The binder covered a surface of thioredoxin-dependent peroxiredoxin made of strands, loops and short stretches of helix, where lysines and arginines lay among prolines, methionines and a tyrosine. All structures and binding outcomes described here were computed, and none was measured.

Target sequence: MIDIGDKAPSFRLQASHGREVDSGKLSGRPYLLYFYPRADTPGCTTQACGIQESLPKFDELDLTVIGVSPDPVAKIDKFAEKFGLQFPLASDPDHALADQYGTWVEKTMYGKMSFGMERSSFLVDGQGIVRGVWRKVKPDAHAALVAEAAAAL

Starting binder, a 93-residue minibinder: DVDIDEFMDFFEFSLDPEEKKEIALVFIELAFARLPLSDEDKEVLRRKARELSGPDMERAAYEIVSFILKRFFKDARAMDRFIQEAFDIARRR

Folding the sequences together gives this model.
């Protein structure tokens, strides 16, 4: 399971706006890789909009932000368009990247079992080393937590 | 202890649309029976409940559950008992 001090797994995923996000092209700059369960749902929208509102601050910190969900790219594109989200939202449809980060998890609550992408966030420095880990992160607190951690890099 | 954001994610992603509707309806019943609802709270819940029959049913269900939990529960144990009871009732129906 990925933790602070680990080398971040590499990835190459299709993303919103016809982009491909490639970890090999992020070398030398810090990035945030956050996982969210599903595009265009209330919690995921709150989180993404908070990130969008914070983009000027993240730009000042030289921080690239990438969101990841199991949704197909077409659904992610609609989500980005609907809410004006301008940062890359990547598709992990077989949850392979989520598995490497330990964010594809089994949940059982109140007698119902399911599997899904847990709301998690990972700050990676310019050397590809994990410097921040937030599992079960709260949607409306996320952007502020990230900004604080990134400022301390 | 139950975390409201973790539960709301579970509600959204682990329940099918009919389960969401059933749980939201039980939440309303329990809220009217047991919680100190103001007249304004009652109107909010009645208005959202009308949406459970329409095209925005899943969003309305989410909003009903979220409204009740955020507004009336500061104690995680009390919240957990309320949620557990709602699931128990829905399961029996």
């Amino acid at each position: 399971m990925i933790d602070i001090g680990d080398k971040a797994p590499s990835f190459r995923l299709q993303a919103s706006h016809g982009r491909e996000v490639d970890s090999g092209k992020l070398s030398g700059r810090p990035y945030l890789l956050y996982f969210y369960p599903r595009a265009d749902t209330p919690g995921c929208t709150t989180q993404a909009c908070g990130i969008q509102e914070s983009l000027p601050k993240f730009d000042e910190l030289d921080l690239t932000v990438i969101g990841v969900s199991p949704d197909p790219v077409a659904k992610i594109d609609k989500f980005a368009e609907k809410f004006g989200l301008q940062f890359p939202l990547a598709s992990d449809p077989d949850h392979a990247l989520a598995d490497q980060y330990g964010t594809w998890v089994e949940k059982t609550m109140y007698g119902k079992m399911s599997f899904g992408m847990e709301r998690s966030s990972f700050l990676v420095d310019g050397q590809g080393i994990v410097r921040g880990v937030w599992r079960k992160v709260k949607p409306d607190a996320h952007a502020a937590l990230v900004a604080e951690a990134a400022a301390a890099l | 202890d139950v975390d409201i954001d973790e539960f709301m994610d579970f509600f959204e992603f682990s329940l099918d649309p009919e389960e969401k509707k059933e749980i939201a309806l039980v939440f309303i019943e329990l809220a009217f029976a047991r919680l100190p609802l103001s007249d304004e709270d009652k109107e909010v819940l009645r208005r959202k409940a009308r949406e459970l029959s329409g095209p925005d049913m899943e969003r309305a269900a989410y909003e009903i559950v979220s409204f009740i939990l955020k507004r009336f529960f500061k104690d995680a144990r009390a919240m957990d008992r309320f949620i557990q009871e709602a699931f128990d009732i829905a399961r029996r129906r």

Each design was compared with the baseline, the best sequence up to that point. The first, F13Q+L15F, changed binder Phe13, which rested on target Pro37 and Arg38 from helix 1, and the loop residue Leu15, which lay against target Lys112. Predicted affinity was much higher, and this became the baseline. Gln13 packed on Pro37 and Gly116 and hydrogen-bonded to the backbone of Met117, while Phe15 stayed on Lys112. The amide probably satisfied a backbone group that a phenyl ring could not, and the new ring may have covered the lysine's hydrocarbon stem better.

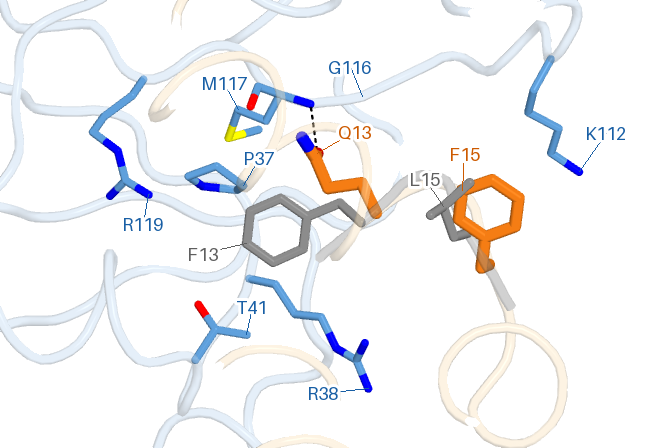
F13Q+L15F near target Pro37, Lys112 and Met117, with old side chains gray, new ones orange and target residues blue. Only one of the repeated predictions is pictured each time, with dashes for its possible hydrogen bonds; the description keeps to bonds found in a majority of the models.

F10Y+E12Q altered binder Phe10, which sat on target Lys107, Met109 and Lys112, and Glu12, which touched Thr41 and made a backbone hydrogen bond with Arg38. The pair was computed to be strongly unfavorable. No reliable binding mode emerged, so there were no contacts to explain why such conservative changes mattered.

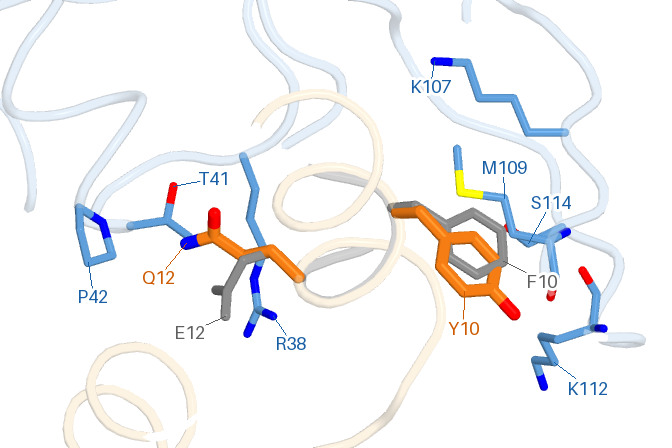
F10Y+E12Q laid onto the baseline pose, near target Arg38, Thr41, Lys107 and Met109.

In Q13E+F15V, the binder exchanged the glutamine bonded to target Met117 and the ring on Lys112. This design scored far below the baseline. Glu13 formed a salt bridge with Lys107 but lost the backbone bond, and Val15 only grazed Lys112. A new charge pair apparently could not make up for the lost fit.

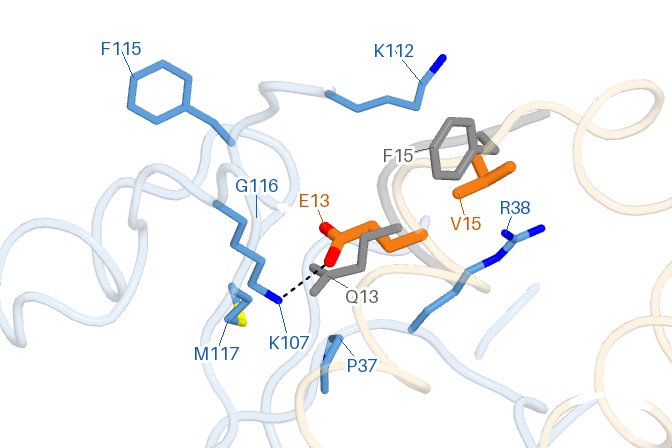
Q13E+F15V near target Lys107, Lys112 and Met117.

D5Q+E12V replaced two acids in binder helix 1: Asp5, salt-bridged to target Lys138, and Glu12, beside Arg38 and Thr41. It came out ahead in the prediction and was carried forward. Gln5 packed on Pro139, and Val12 on Arg38 and Thr41. Elsewhere, target Arg38 lost both a like-charge encounter with binder Lys20 and a salt bridge with binder Glu58. Neutral side chains may have been cheaper to bury here, since charged groups must shed tightly held water.

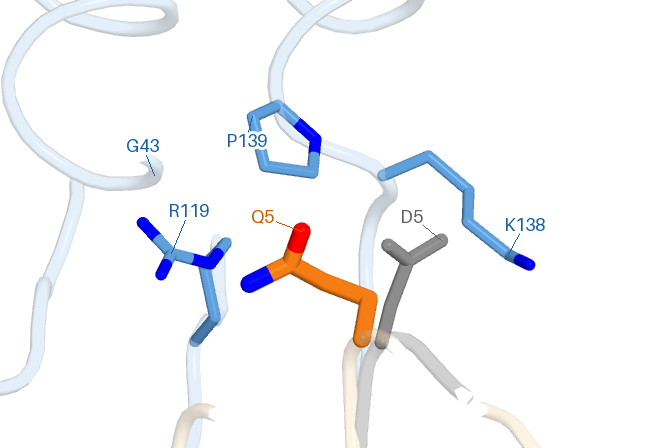
D5Q near target Lys138 and Pro139.

Next came V2P+S14A. Binder Val2, in the opening loop, brushed target Tyr110, while Ser14 hydrogen-bonded to Ser114 and made a backbone bond with Lys112. The substitutions were predicted to boost binding, giving a new baseline. Pro2 had no lasting contact, Ala14 packed on Lys112 without those bonds, and binder Phe10 now reached Ser114. Alanine's preference for helices or proline's rigidity could have helped.

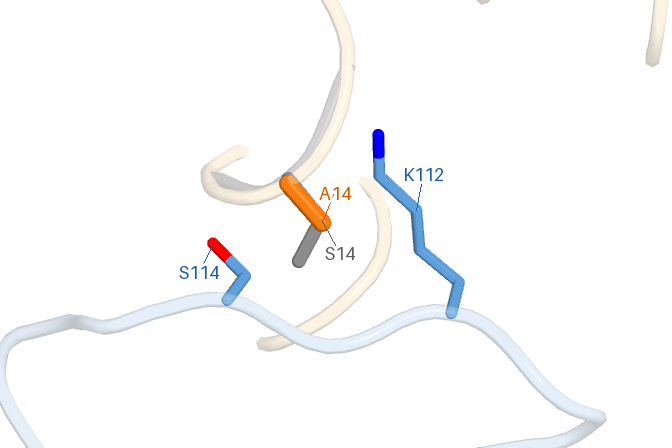
S14A beside target Lys112 and Ser114.

Q13L+F15Q changed binder Gln13, now nestled among target Pro37, Arg38, Gly116 and Met117, together with Phe15 on Lys112. Predicted affinity fell sharply. Leu13 still met Pro37 and Gly116 but could not hydrogen-bond to Met117, and Gln15 scarcely reached Lys112. Either loss could have been responsible.

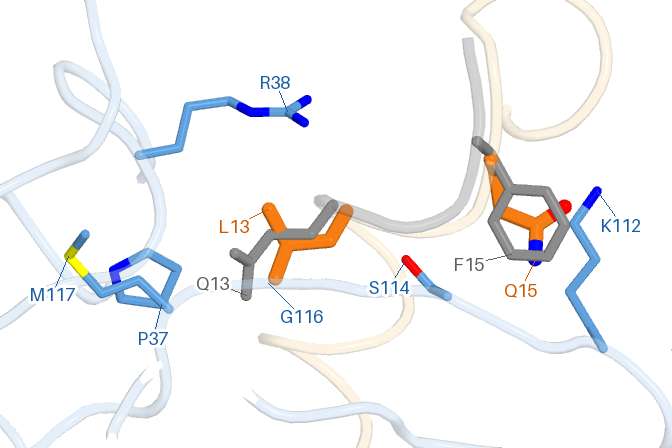
Q13L+F15Q near target Pro37, Lys112 and Met117.

Q5D+F15L restored two starting residues, replacing binder Gln5 on target Pro139 and Phe15 on Lys112. It came out far behind in the prediction. The pose shifted: Asp5 paired with Arg119 and hydrogen-bonded to Thr41 and the backbone of Gly43 and Cys44, while binder Glu6 left Lys136. Leu15 remained on Lys112. The new polar contacts seemingly did not compensate for the original arrangement.

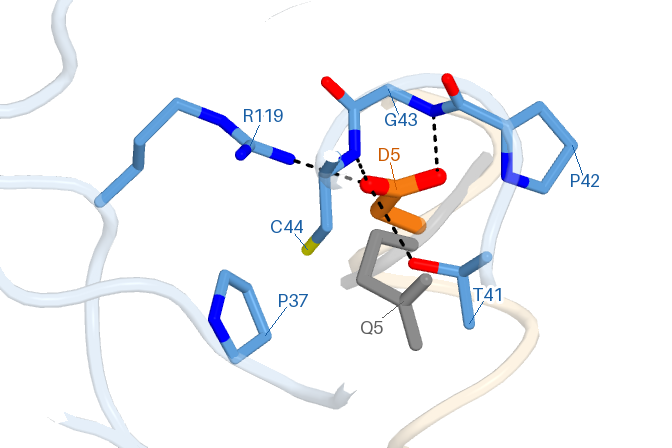
Q5D near target Thr41, Gly43, Cys44 and Arg119, with the old binder laid onto the new pose.

D3Y+F10T acted on the binder's loop residue Asp3, against target Lys138, and on Phe10, spanning Lys107, Met109, Lys112 and Ser114. The result was computed to be highly unfavorable. Tyr3 hardly met Tyr110, and Thr10 kept only Lys107 and Met109. Threonine was probably too small to cover this patch of strand.

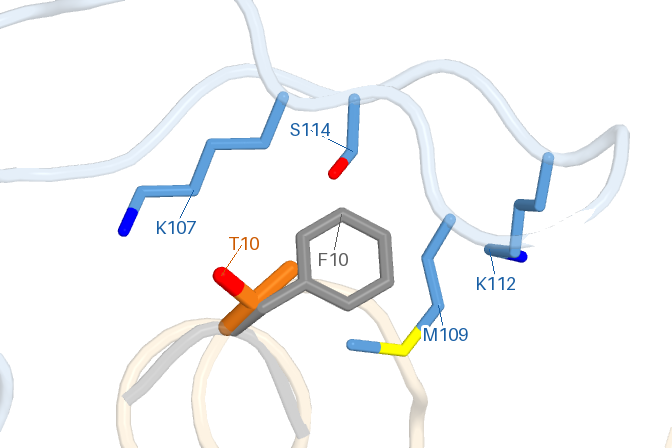
F10T near target Lys107, Met109, Lys112 and Ser114.

E6Q+R91N removed two binder charges. Glu6 bridged target Lys107 and Lys136 and touched Met109, though it lay near Glu118, and Arg91 in helix 5 hydrogen-bonded to the backbone of Tyr110. Predicted affinity was lower. Gln6 kept a hydrogen bond to Lys107 and packing on Lys136, without the salt bridges, and the shorter Asn91 made no consistent contact. Weaker attraction at either site was a plausible cause.

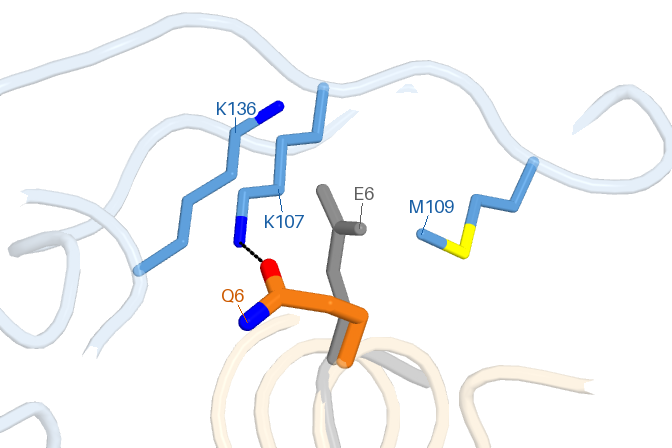
E6Q near target Lys107, Met109 and Lys136.

In D3F+F87L, the substituted binder residues were Asp3, on target Lys138, and Phe87, one of the helix 5 side chains around Tyr110. The design scored below the baseline. Phe3 settled on Met109 and Tyr110, and Leu87 still touched Tyr110, but binder Glu6 lost Met109 and Phe10 lost Ser114. The added ring may have disturbed its neighbors, or leucine may have fitted the tyrosine less well.

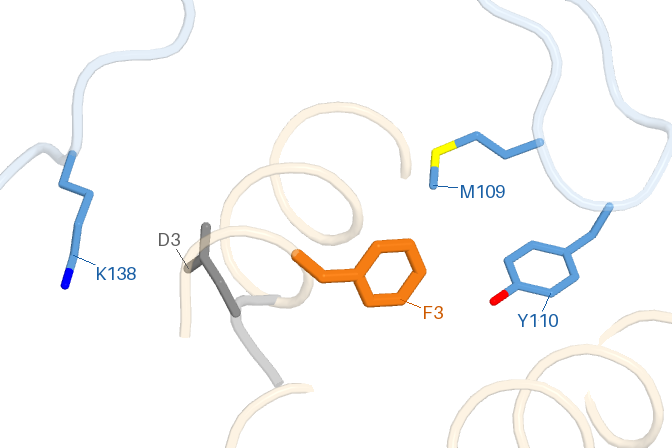
D3F near target Met109, Tyr110 and Lys138.

E6L+F10K put a hydrocarbon in place of binder Glu6, between target Lys107 and Lys136, and a cation in place of Phe10, on Met109 and its flanking lysines. This was predicted to diminish binding greatly, and the complex could not be modelled with confidence. Removing an acid and adding a base probably suited this lysine-rich surface poorly.

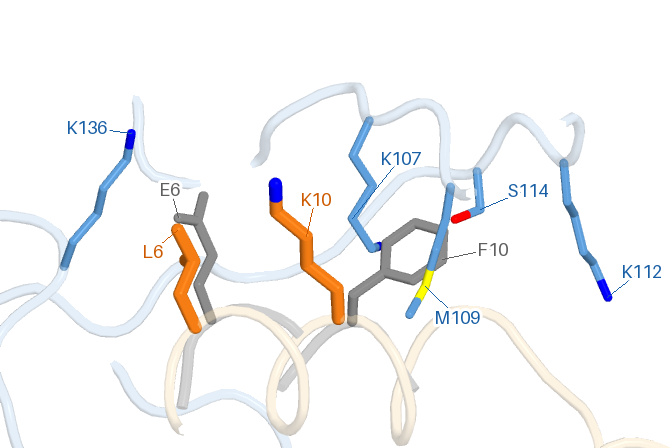
E6L+F10K near target Lys107, Met109, Lys112 and Lys136.

E6K+F10L changed the same lysine-bridging acid and strand-covering ring. Predicted affinity was far lower, again without a dependable pose. Binder Lys6 would presumably have faced repulsion from the target lysines, and Leu10 lacked phenylalanine's broad, flat face.

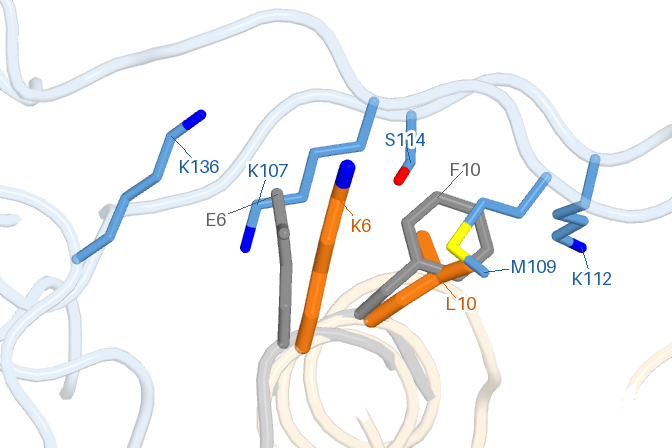
E6K+F10L near target Lys107, Met109, Lys112 and Lys136.

D3S+F7A shortened binder Asp3, on target Lys138, and Phe7, on Tyr110. The pair scored far below the baseline. Ser3 lost steady contact, whereas Ala7 still touched Tyr110. A methyl group buries much less surface than a ring, which may have contributed.

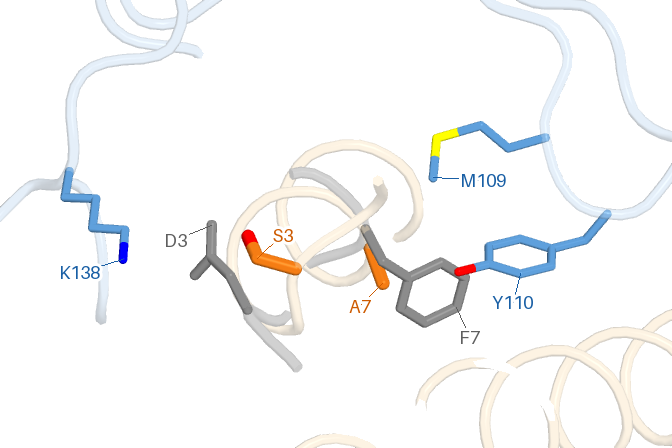
D3S+F7A near target Met109, Tyr110 and Lys138.

D3Y+E6F placed aromatics where binder Asp3 met target Lys138 and Glu6 paired with Lys107 and Lys136. It was computed to be very unfavorable. Tyr3 packed on Met109 and hydrogen-bonded to Tyr110, and Phe6 lay on Lys107, Met109 and Lys136. However, the salt bridges were gone, and binder Gln13 lost Pro37 and Gly116. Extra bulk appeared to be a poor trade for charge pairing.

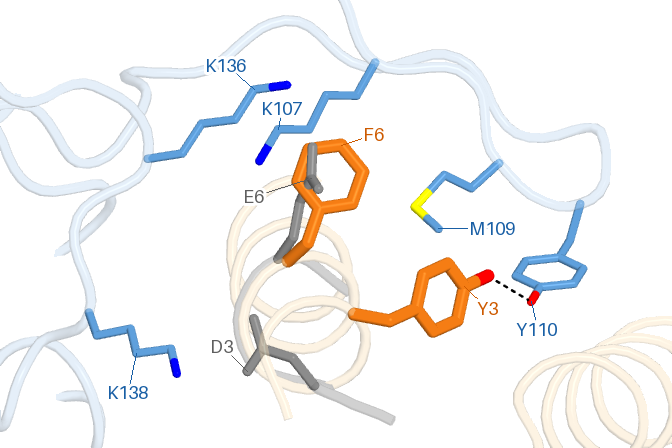
D3Y+E6F near target Lys107, Met109, Tyr110 and Lys136.

F15E+Y62I replaced binder Phe15, on target Lys112, and Tyr62, which rested on Pro42 from helix 4. The design finished far behind in the prediction. Ile62 kept Pro42, but Glu15 left Lys112 and only skimmed Arg38. Binder Glu19 paired with Lys112 instead, as in several other rejected designs, which suggested that this salt bridge was no replacement for ring packing.

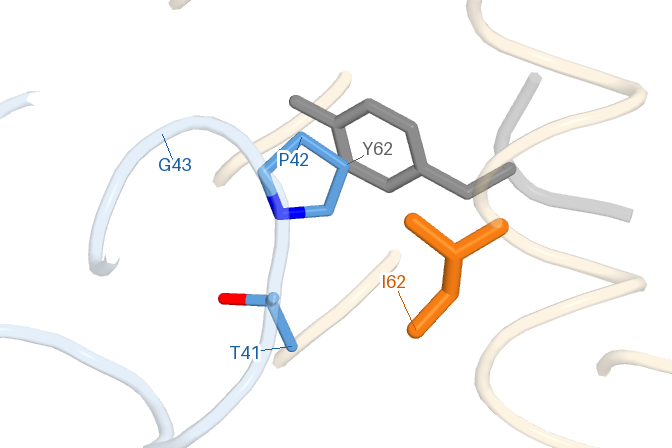
Y62I near target Thr41, Pro42 and Gly43.

The best design overall was the baseline reached with V2P+S14A. It carried V2P+D5Q+E12V+F13Q+S14A+L15F, had a confidently modelled interface and scored far above the starting binder in the prediction.

Final binder: DPDIQEFMDFFVQAFDPEEKKEIALVFIELAFARLPLSDEDKEVLRRKARELSGPDMERAAYEIVSFILKRFFKDARAMDRFIQEAFDIARRR

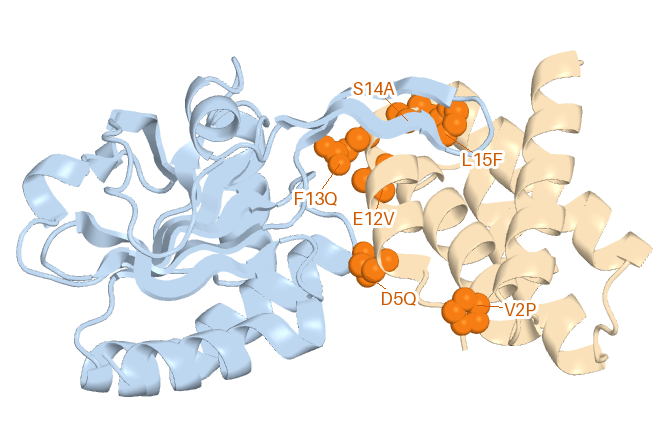
The final complex, with the target pale blue, the binder pale orange and side chains that differ from the start as orange spheres.

Because substitutions came in pairs, the role of each position remained an inference. The predictions favored an interface carried by binder helix 1 and the loop after it: an acid at position 6 between target Lys107 and Lys136, phenylalanine at 10 across Met109 and its neighbors, glutamine at 13 for the Met117 backbone, and phenylalanine at 15 against Lys112. Neutral residues at 5 and 12 and alanine at 14 accompanied the gains. Around this core, the favored design kept Asp3 on target Lys138, Tyr62 on Pro42, and Phe7 and helix 5, including Phe87 and Arg91, around Tyr110.

The predictions argued against shrinking the aromatic side chains, placing bulky rings at position 3, removing the charge at 6 or adding lysines at 6 or 10. Although the target surface was rich in positive charge, designs that introduced acids at 5, 13 or 15 also scored lower, so an acid was favored only where it fitted the surrounding packing.